Side chains at the interface of a dehydratase minibinder

A histidine sits between two nearby phenylalanines on the surface of the target, 3-hydroxyacyl-[acyl-carrier-protein] dehydratase from Verrucomicrobiota. An 85-residue minibinder meets this region with its second helix and pairs its second strand with a target strand. Every structure and outcome here is computed, by scoring modelled interfaces, and none is measured.

Target sequence: MGEPGPARAAPVREATERVFSRDQIEKLLPQKPPFLFLDEAVVEARRVRASYLLRGAEDFFRGHFPGNPTTPAAIVFEALGQAGCLWLRAAGTKETPGEILFAASDGARFFRKTGPGDRLELEMLVTGTLGKVATFSGKVFVQGREVARVKRLTLITLERSPGTEEKS

Starting binder, the first lead: GVIVDPDRVTPAEVAEAAALTPDERFRRWLEFAFRIDARGPYELFAAPLERRDPQGREYVAVIMYAVFPDGSRLGFLHVVYRDRN

In silico complex, binder last:
């Protein structure tokens, strides 16, 4: 048990942070390359931070747009959702063998275009949990400037019951 | 999912969305993303939908949709059957 000693270390230093590499993220998330948009992440009790380097070779730059590679805004939105999924798998505490589904959004706004060479820095704050439902607010930055936000994004964990097969 | 008019989701579209593999869904999602960006600025929304198919099976669906400045919309329907009910 704990020893008496100098002032007890603050609980945050014992930390609730879990650092995830790309390989670890791939094992936890159902999304796989080329549809995986998280390179690394730090998962906390009520927050996940993640990043993704836009390399320019991603399939979604082919044709979007010729001569002007620009990240589709829906891909930036998807990356936020993947960060939320990672939080659910890593910090949500229940094994969740089924699919995680975007259930609702209050609307995502996109302020600046992004493209090759940009590092998306994603932050999702957990604003509520109830059973299989988690809600988040999210922001995306590039070099400290906000490029997108979502006021509320809701994810639902769907269980796989005996005899139920995922349609795929 | 499948690209839909969010105000007129049909049973055929539900069946198609439920049958897609993950790779097919990703390719359709990318097509959706390209279409909405090509039209100009938009705001994305999502709404849940629980319905019964013609066989009475319950399903969970989410419709994601872009709203454009002229008020028009384009949606993307993702369907998951909940259980073997």
């Amino acid at each position: 048990m704990g020893e008496p000693g100098p002032a007890r270390a603050a609980p945050v230093r014992e930390a609730t942070e879990r650092v995830f590499s790309r390989d670890q993220i791939e094992k936890l998330l159902p999304q796989k390359p080329p549809f995986l948009f998280l390179d690394e992440a730090v998962v906390e009790a009520r927050r996940v931070r993640a990043s993704y380097l836009l390399r320019g070779a991603e399939d979604f730059f082919r044709g979007h747009f010729p001569g002007n590679p620009t990240t589709p805004a829906a891909i930036v939105f998807e990356a936020l959702g993947q960060a939320g999924c990672l939080w659910l798998r890593a910090a949500g505490t229940k094994e969740t063998p089924g699919e995680i589904l975007f259930a609702a959004s209050d609307g995502a706004r996109f302020f600046r275009k992004t493209g090759p060479g940009d590092r998306l820095e994603l932050e999702m704050l957990v604003t509520g949990t109830l059973g299989k439902v988690a809600t988040f607010s999210g922001k995306v930055f590039v070099q400290g400037r906000e490029v997108a936000r979502v006021k509320r994004l809701t994810l639902i964990t769907l269980e796989r019951s005996p005899g139920t097969e995922e349609k795929s | 999912g499948v690209i839909v008019d969010p105000d007129r989701v049909t049973p055929a579209e539900v069946a198609e969305a439920a049958a897609l593999t993950p790779d097919e869904r990703f390719r359709r999602w990318l097509e959706f993303a390209f279409r909405i960006d090509a039209r100009g600025p938009y705001e994305l929304f999502a709404a849940p939908l629980e319905r019964r198919d013609p066989q009475g099976r319950e399903y969970v669906a989410v419709i994601m949709y872009a709203v454009f400045p002229d008020g028009s919309r384009l949606g993307f329907l993702h369907v998951v059957y909940r259980d073997r009910n």

Each variant makes its substitutions in the current lead, the best binder so far.

Q: What happens when the binder's second strand takes Leu44 to Val?

A: The variant is less likely to bind, by the model, and is dropped. Leucine rests against the target's Phe77 and Phe110 and pairs its backbone with Ala108. The variant has no reliable pose, but valine may be too short to reach those rings.

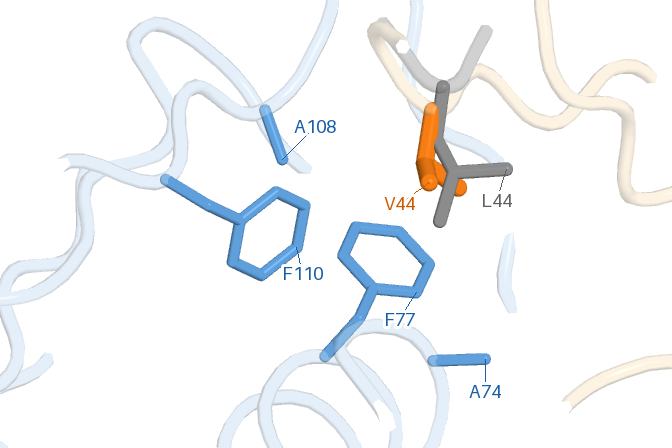
Leu44 to Val near target Ala74, Phe77, Ala108 and Phe110, with the old side chain gray, the new one orange and target residues blue. Each close-up shows one of several predicted models, with close polar atoms joined by dashes; only those that persist from model to model count as bonds in the text.

Q: What about Asp37 to Ile in the second helix, with Met64 to Ile in the third strand?

A: By the model, binding is less likely, so the lead stands. Asp37 hydrogen-bonds to the target's His64 and Ala73 backbone, while Met64 touches target Phe77. Isoleucine's side chain cannot form such bonds, but the pose is uncertain and either substitution could be responsible.

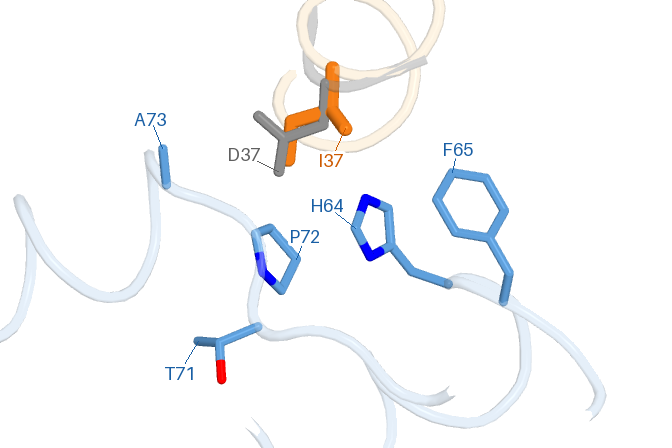
Asp37 to Ile near target His64, Pro72 and Ala73.

Q: How does Leu30 to Phe, in the second helix, fare?

A: It is about as likely to bind, by the model, and is not kept. Leucine grazes the target's Phe60 and Ile75. The larger ring settles against both and reaches target Phe35, yet the extra contact brings no predicted gain.

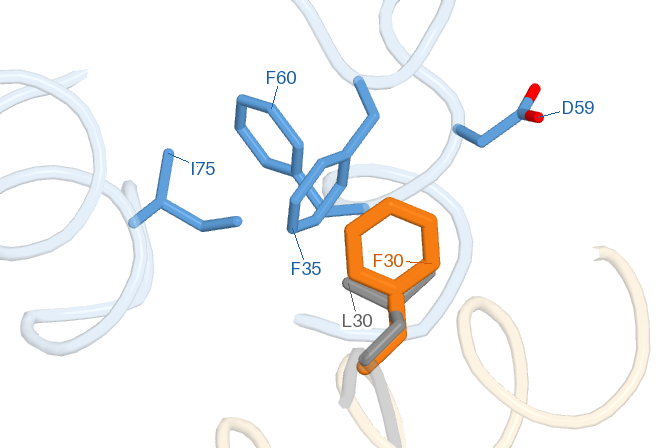
Leu30 to Phe near target Phe35, Phe60 and Ile75.

Q: What follows from Ala38 to Ile, in the same helix?

A: The model makes binding less likely, and alanine stays. It lightly touches the target's Phe65, where a branched side chain may not fit, though no dependable pose confirms this.

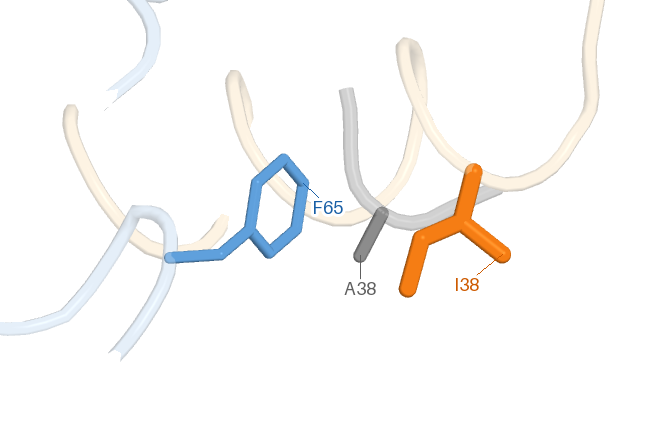
Ala38 to Ile beside target Phe65.

Q: And Arg25 to Asn with Asp37 to Gln, both in that helix?

A: This pair is less likely to bind, by the model, and is set aside. Arg25 only brushes target Glu99, so disturbing Asp37's hydrogen bonds seems the likelier cause. The model cannot place the variant with confidence.

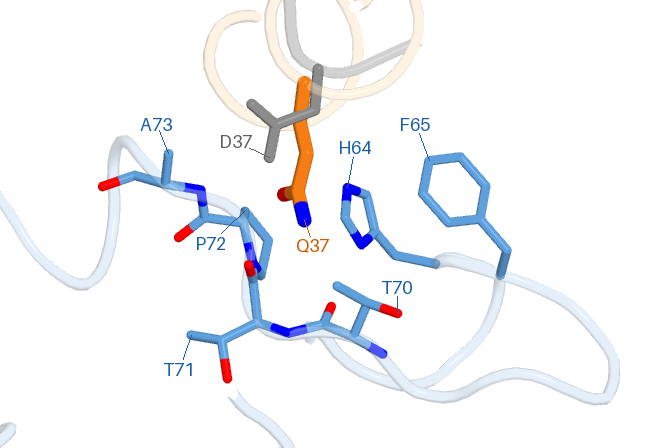
Asp37 to Gln, laid onto the earlier design's pose, near target His64, Pro72 and Ala73.

Q: What does Tyr42 to His do in the loop before the second strand?

A: The variant is far more likely to bind, by the model, and becomes the current lead. Tyrosine lies against target Phe110, whereas histidine only skims the target's Ala73, Ala108 and Phe110. Elsewhere, binder Glu43 gains a salt bridge to target Arg109, Leu44 reaches target Ala73, and Trp29 reaches target Glu78. The smaller ring may let its neighbours seat more closely.

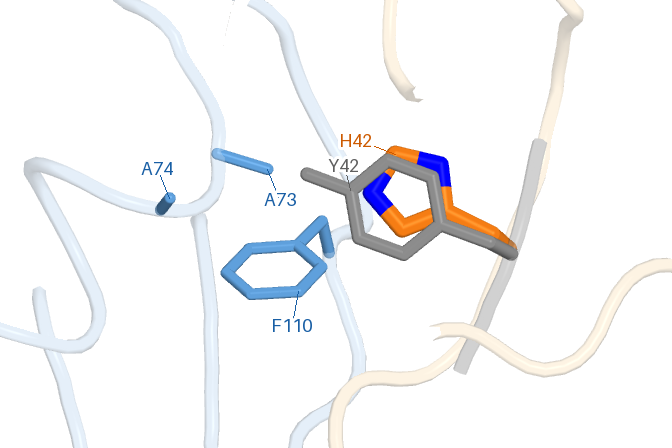
Tyr42 to His near target Ala73, Ala74 and Phe110.

Q: How does the second helix take Trp29 to Phe?

A: Binding is more likely, by the model, and the substitution is carried forward. Phenylalanine keeps tryptophan's contacts with the target's Phe35, Ala74 and Ile75 but leaves its Glu78. A compact, nonpolar ring plausibly suits this greasy patch.

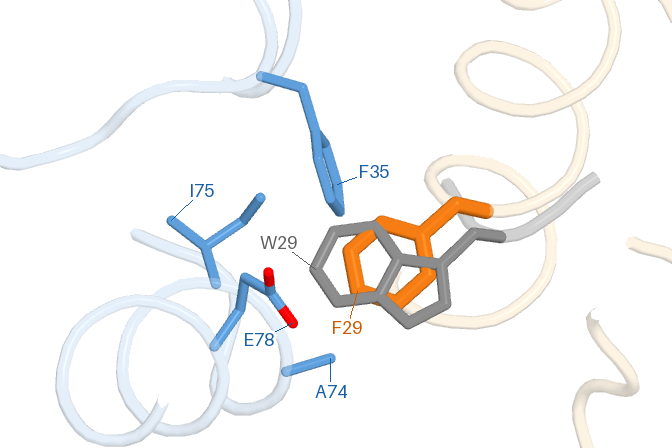
Trp29 to Phe near target Phe35, Ala74, Ile75 and Glu78.

Q: What comes of Val80 to Arg, in the fourth strand?

A: The modelled likelihood of binding hardly moves, so valine stays. Both residues touch target Glu99, and arginine adds a salt bridge, whose benefit may be offset by the cost of shedding water.

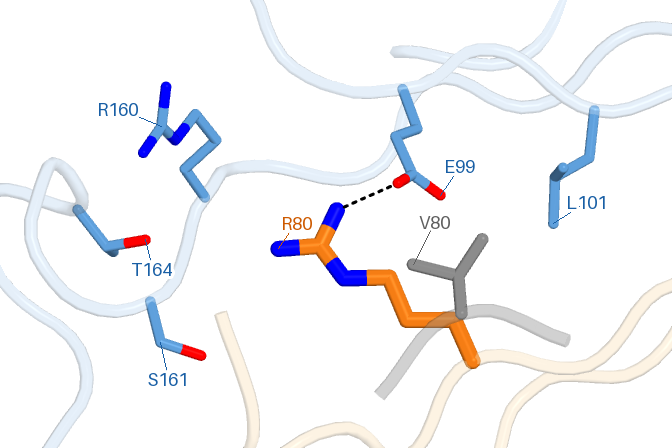
Val80 to Arg near target Glu99, Leu101 and Arg160.

Q: What about Phe26 to Tyr in the second helix, with Ala47 to Lys in the second strand?

A: By the model, this variant is more likely to bind, and it takes the lead. Tyrosine keeps the contact with target Phe35 and adds neighbouring Pro34. Lysine, like alanine, grazes target Ala103, and also brushes Phe102 beside it. Binder Ala46 now reaches target Phe77. Neither substitution can be credited alone.

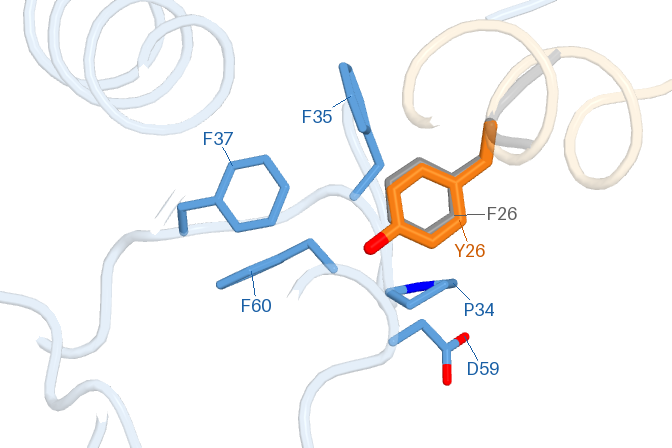
Phe26 to Tyr near target Pro34 and Phe35.

Q: How do Arg82 to Gln and Asp83 to Thr fare in the binder's tail?

A: Binding is about equally likely, by the model, and neither is kept. The old residues make no lasting target contact, and of the new ones only threonine grazes target Thr164.

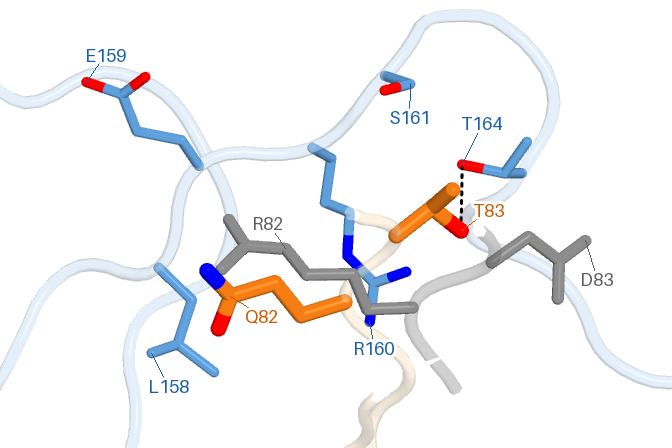
Arg82 to Gln and Asp83 to Thr near target Leu158, Ser161 and Thr164.

Q: And Phe45 to Asn in the second strand, with Arg82 to Asn in the tail?

A: The model finds binding about as likely, leaving the lead unchanged. Phenylalanine lies across the target's Asp106 and Gly107, while asparagine hydrogen-bonds to the Gly107 backbone, perhaps an even trade. Position 82 still has no steady partner.

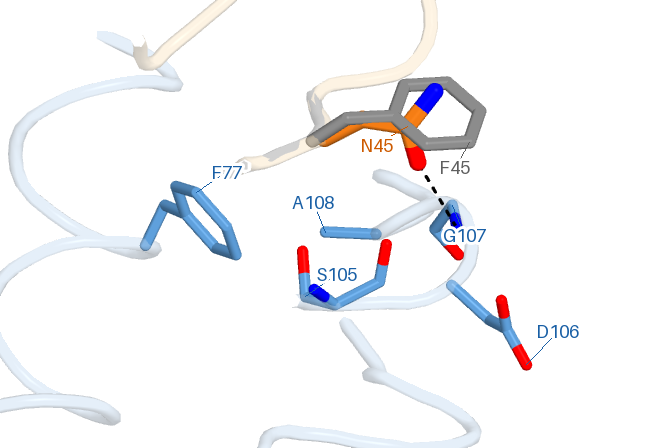
Phe45 to Asn near target Asp106 and Gly107.

Q: What happens with Asp37 to Asn and Ala38 to Ser, in the second helix?

A: The variant is far less likely to bind, by the model, and is dropped. Asparagine keeps the bond to target Ala73 and touches the target's His64 and Pro72, but the hydrogen bond to His64 disappears. Serine, like alanine, skims target Phe65. Binder Ala46 also loses a hydrogen bond to target Ser105. The histidine may need a carboxylate partner, although Asp37 is never changed alone.

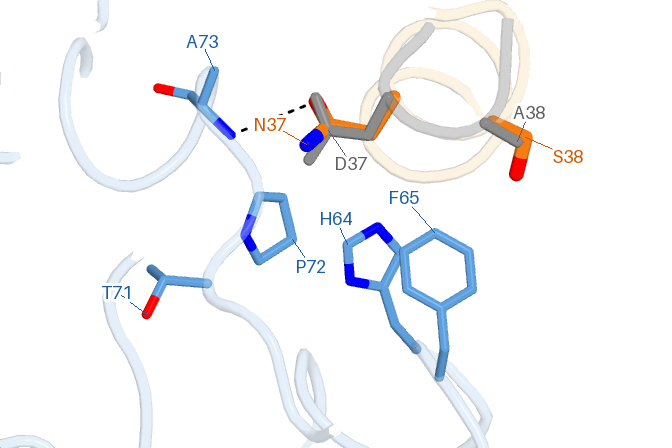
Asp37 to Asn and Ala38 to Ser near target His64, Phe65 and Ala73.

Q: What follows from Ala18 to Trp in the first helix, with Pro48 to Ala in the second strand?

A: Binding becomes more likely, by the model, and both join the current lead. Neither residue at 18 holds a target contact. Ala48 keeps proline's contact with target Ala103 and adds a backbone hydrogen bond to it. Proline lacks an amide hydrogen, so longer strand pairing is a plausible cause, though the substitutions are not tested separately.

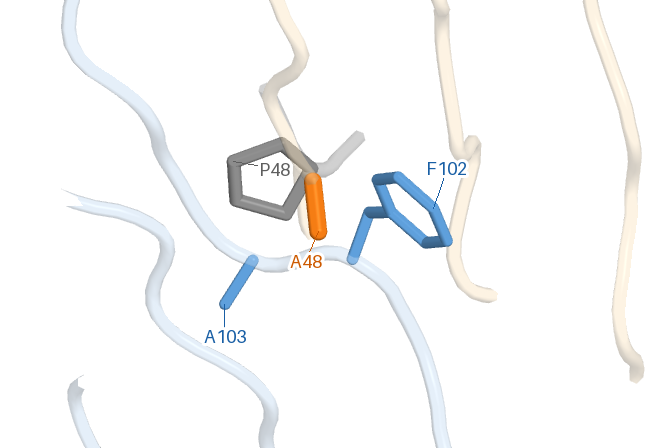
Pro48 to Ala near target Phe102 and Ala103.

Q: What about Phe29 to Leu in the second helix, with Asp83 to Glu in the tail?

A: By the model, binding is far less likely, and the lead stands. Leucine keeps the target's Phe35 but loses its Ala74 and Ile75, while position 83 merely shifts a faint contact from target Thr164 to Ser161. Losing the ring probably matters more.

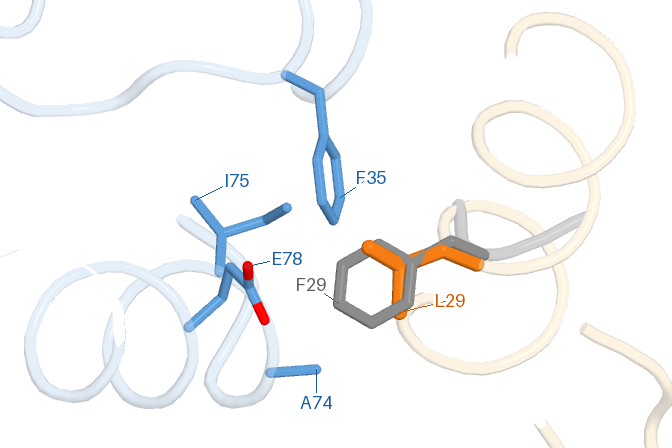
Phe29 to Leu near target Phe35, Ala74 and Ile75.

Q: How do Val2 to Ile in the first strand and Phe34 to Ile in the second helix fare?

A: The variant is about as likely to bind, by the model, and is not kept. Position 2 has no lasting target contact. Phe34 touches the target's Phe60, Arg62, His64 and Pro72, while isoleucine retains only His64. New contacts from binder Asp37 and Ala38 to target Phe65 may compensate.

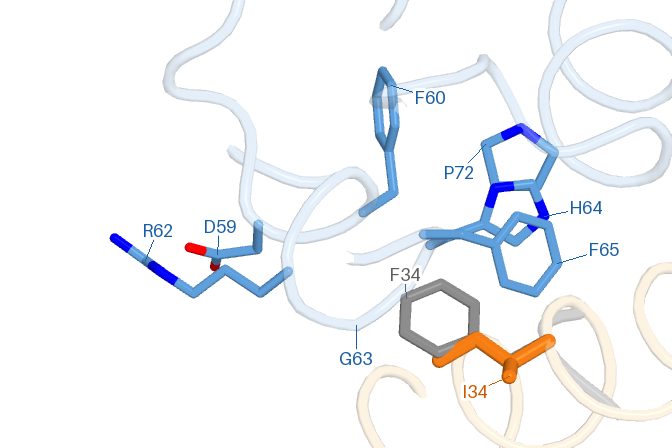
Phe34 to Ile near target Phe60, Arg62, His64 and Pro72.

Q: And Met64 to Arg with Val80 to Asn, in the third and fourth strands?

A: The modelled chance of binding is much the same, so the lead holds. Methionine touches the target's Ala74 and Phe77, whereas arginine meets its Phe77 and Phe102 and forms a salt bridge with its Glu78. Asn80 trades contact with target Glu99 and Leu158 for a hydrogen bond to Glu99. Polar gains may balance lost packing.

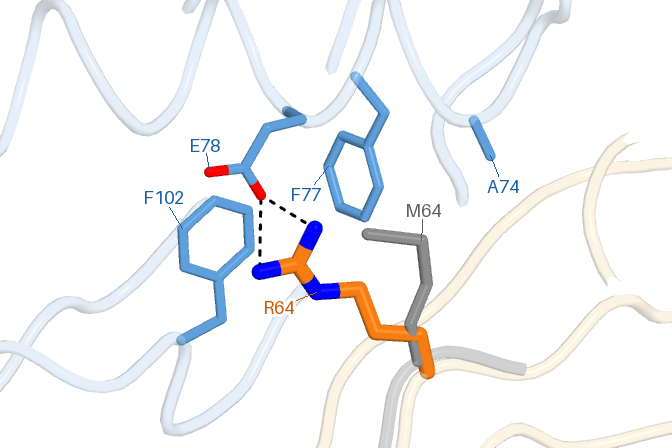
Met64 to Arg near target Phe77, Glu78 and Phe102.

The best design carries Ala18 to Trp, Phe26 to Tyr, Trp29 to Phe, Tyr42 to His, Ala47 to Lys and Pro48 to Ala. By the model, it is far more likely to bind than the start, and its predicted interface is confident.

Final binder: GVIVDPDRVTPAEVAEAWALTPDERYRRFLEFAFRIDARGPHELFAKALERRDPQGREYVAVIMYAVFPDGSRLGFLHVVYRDRN

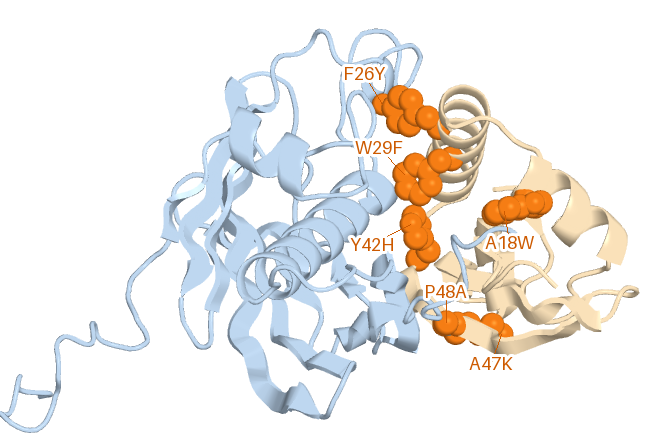
The final complex, with the target pale blue, the binder pale orange and side chains that differ from the start as orange spheres.

The predictions favor a binder strand paired with the target's Ala108, Ser105 and Ala103 through positions 44, 46 and 48. They prefer leucine to valine at 44, histidine to tyrosine at 42, and probably a free backbone amide at 48, with Glu43 facing target Arg109. On the binder's helix, they favor phenylalanine at 29 against the target's Phe35, Ala74 and Ile75, an aromatic ring at 26, and aspartate at 37 beside target His64. They argue against isoleucine at 38 and, on the evidence of paired substitutions, against leucine at 29 or replacing Asp37. Binder positions 30, 34, 45, 64, 80 and the tail appear more tolerant, and the added bulk and salt bridges tried there bring no predicted gain.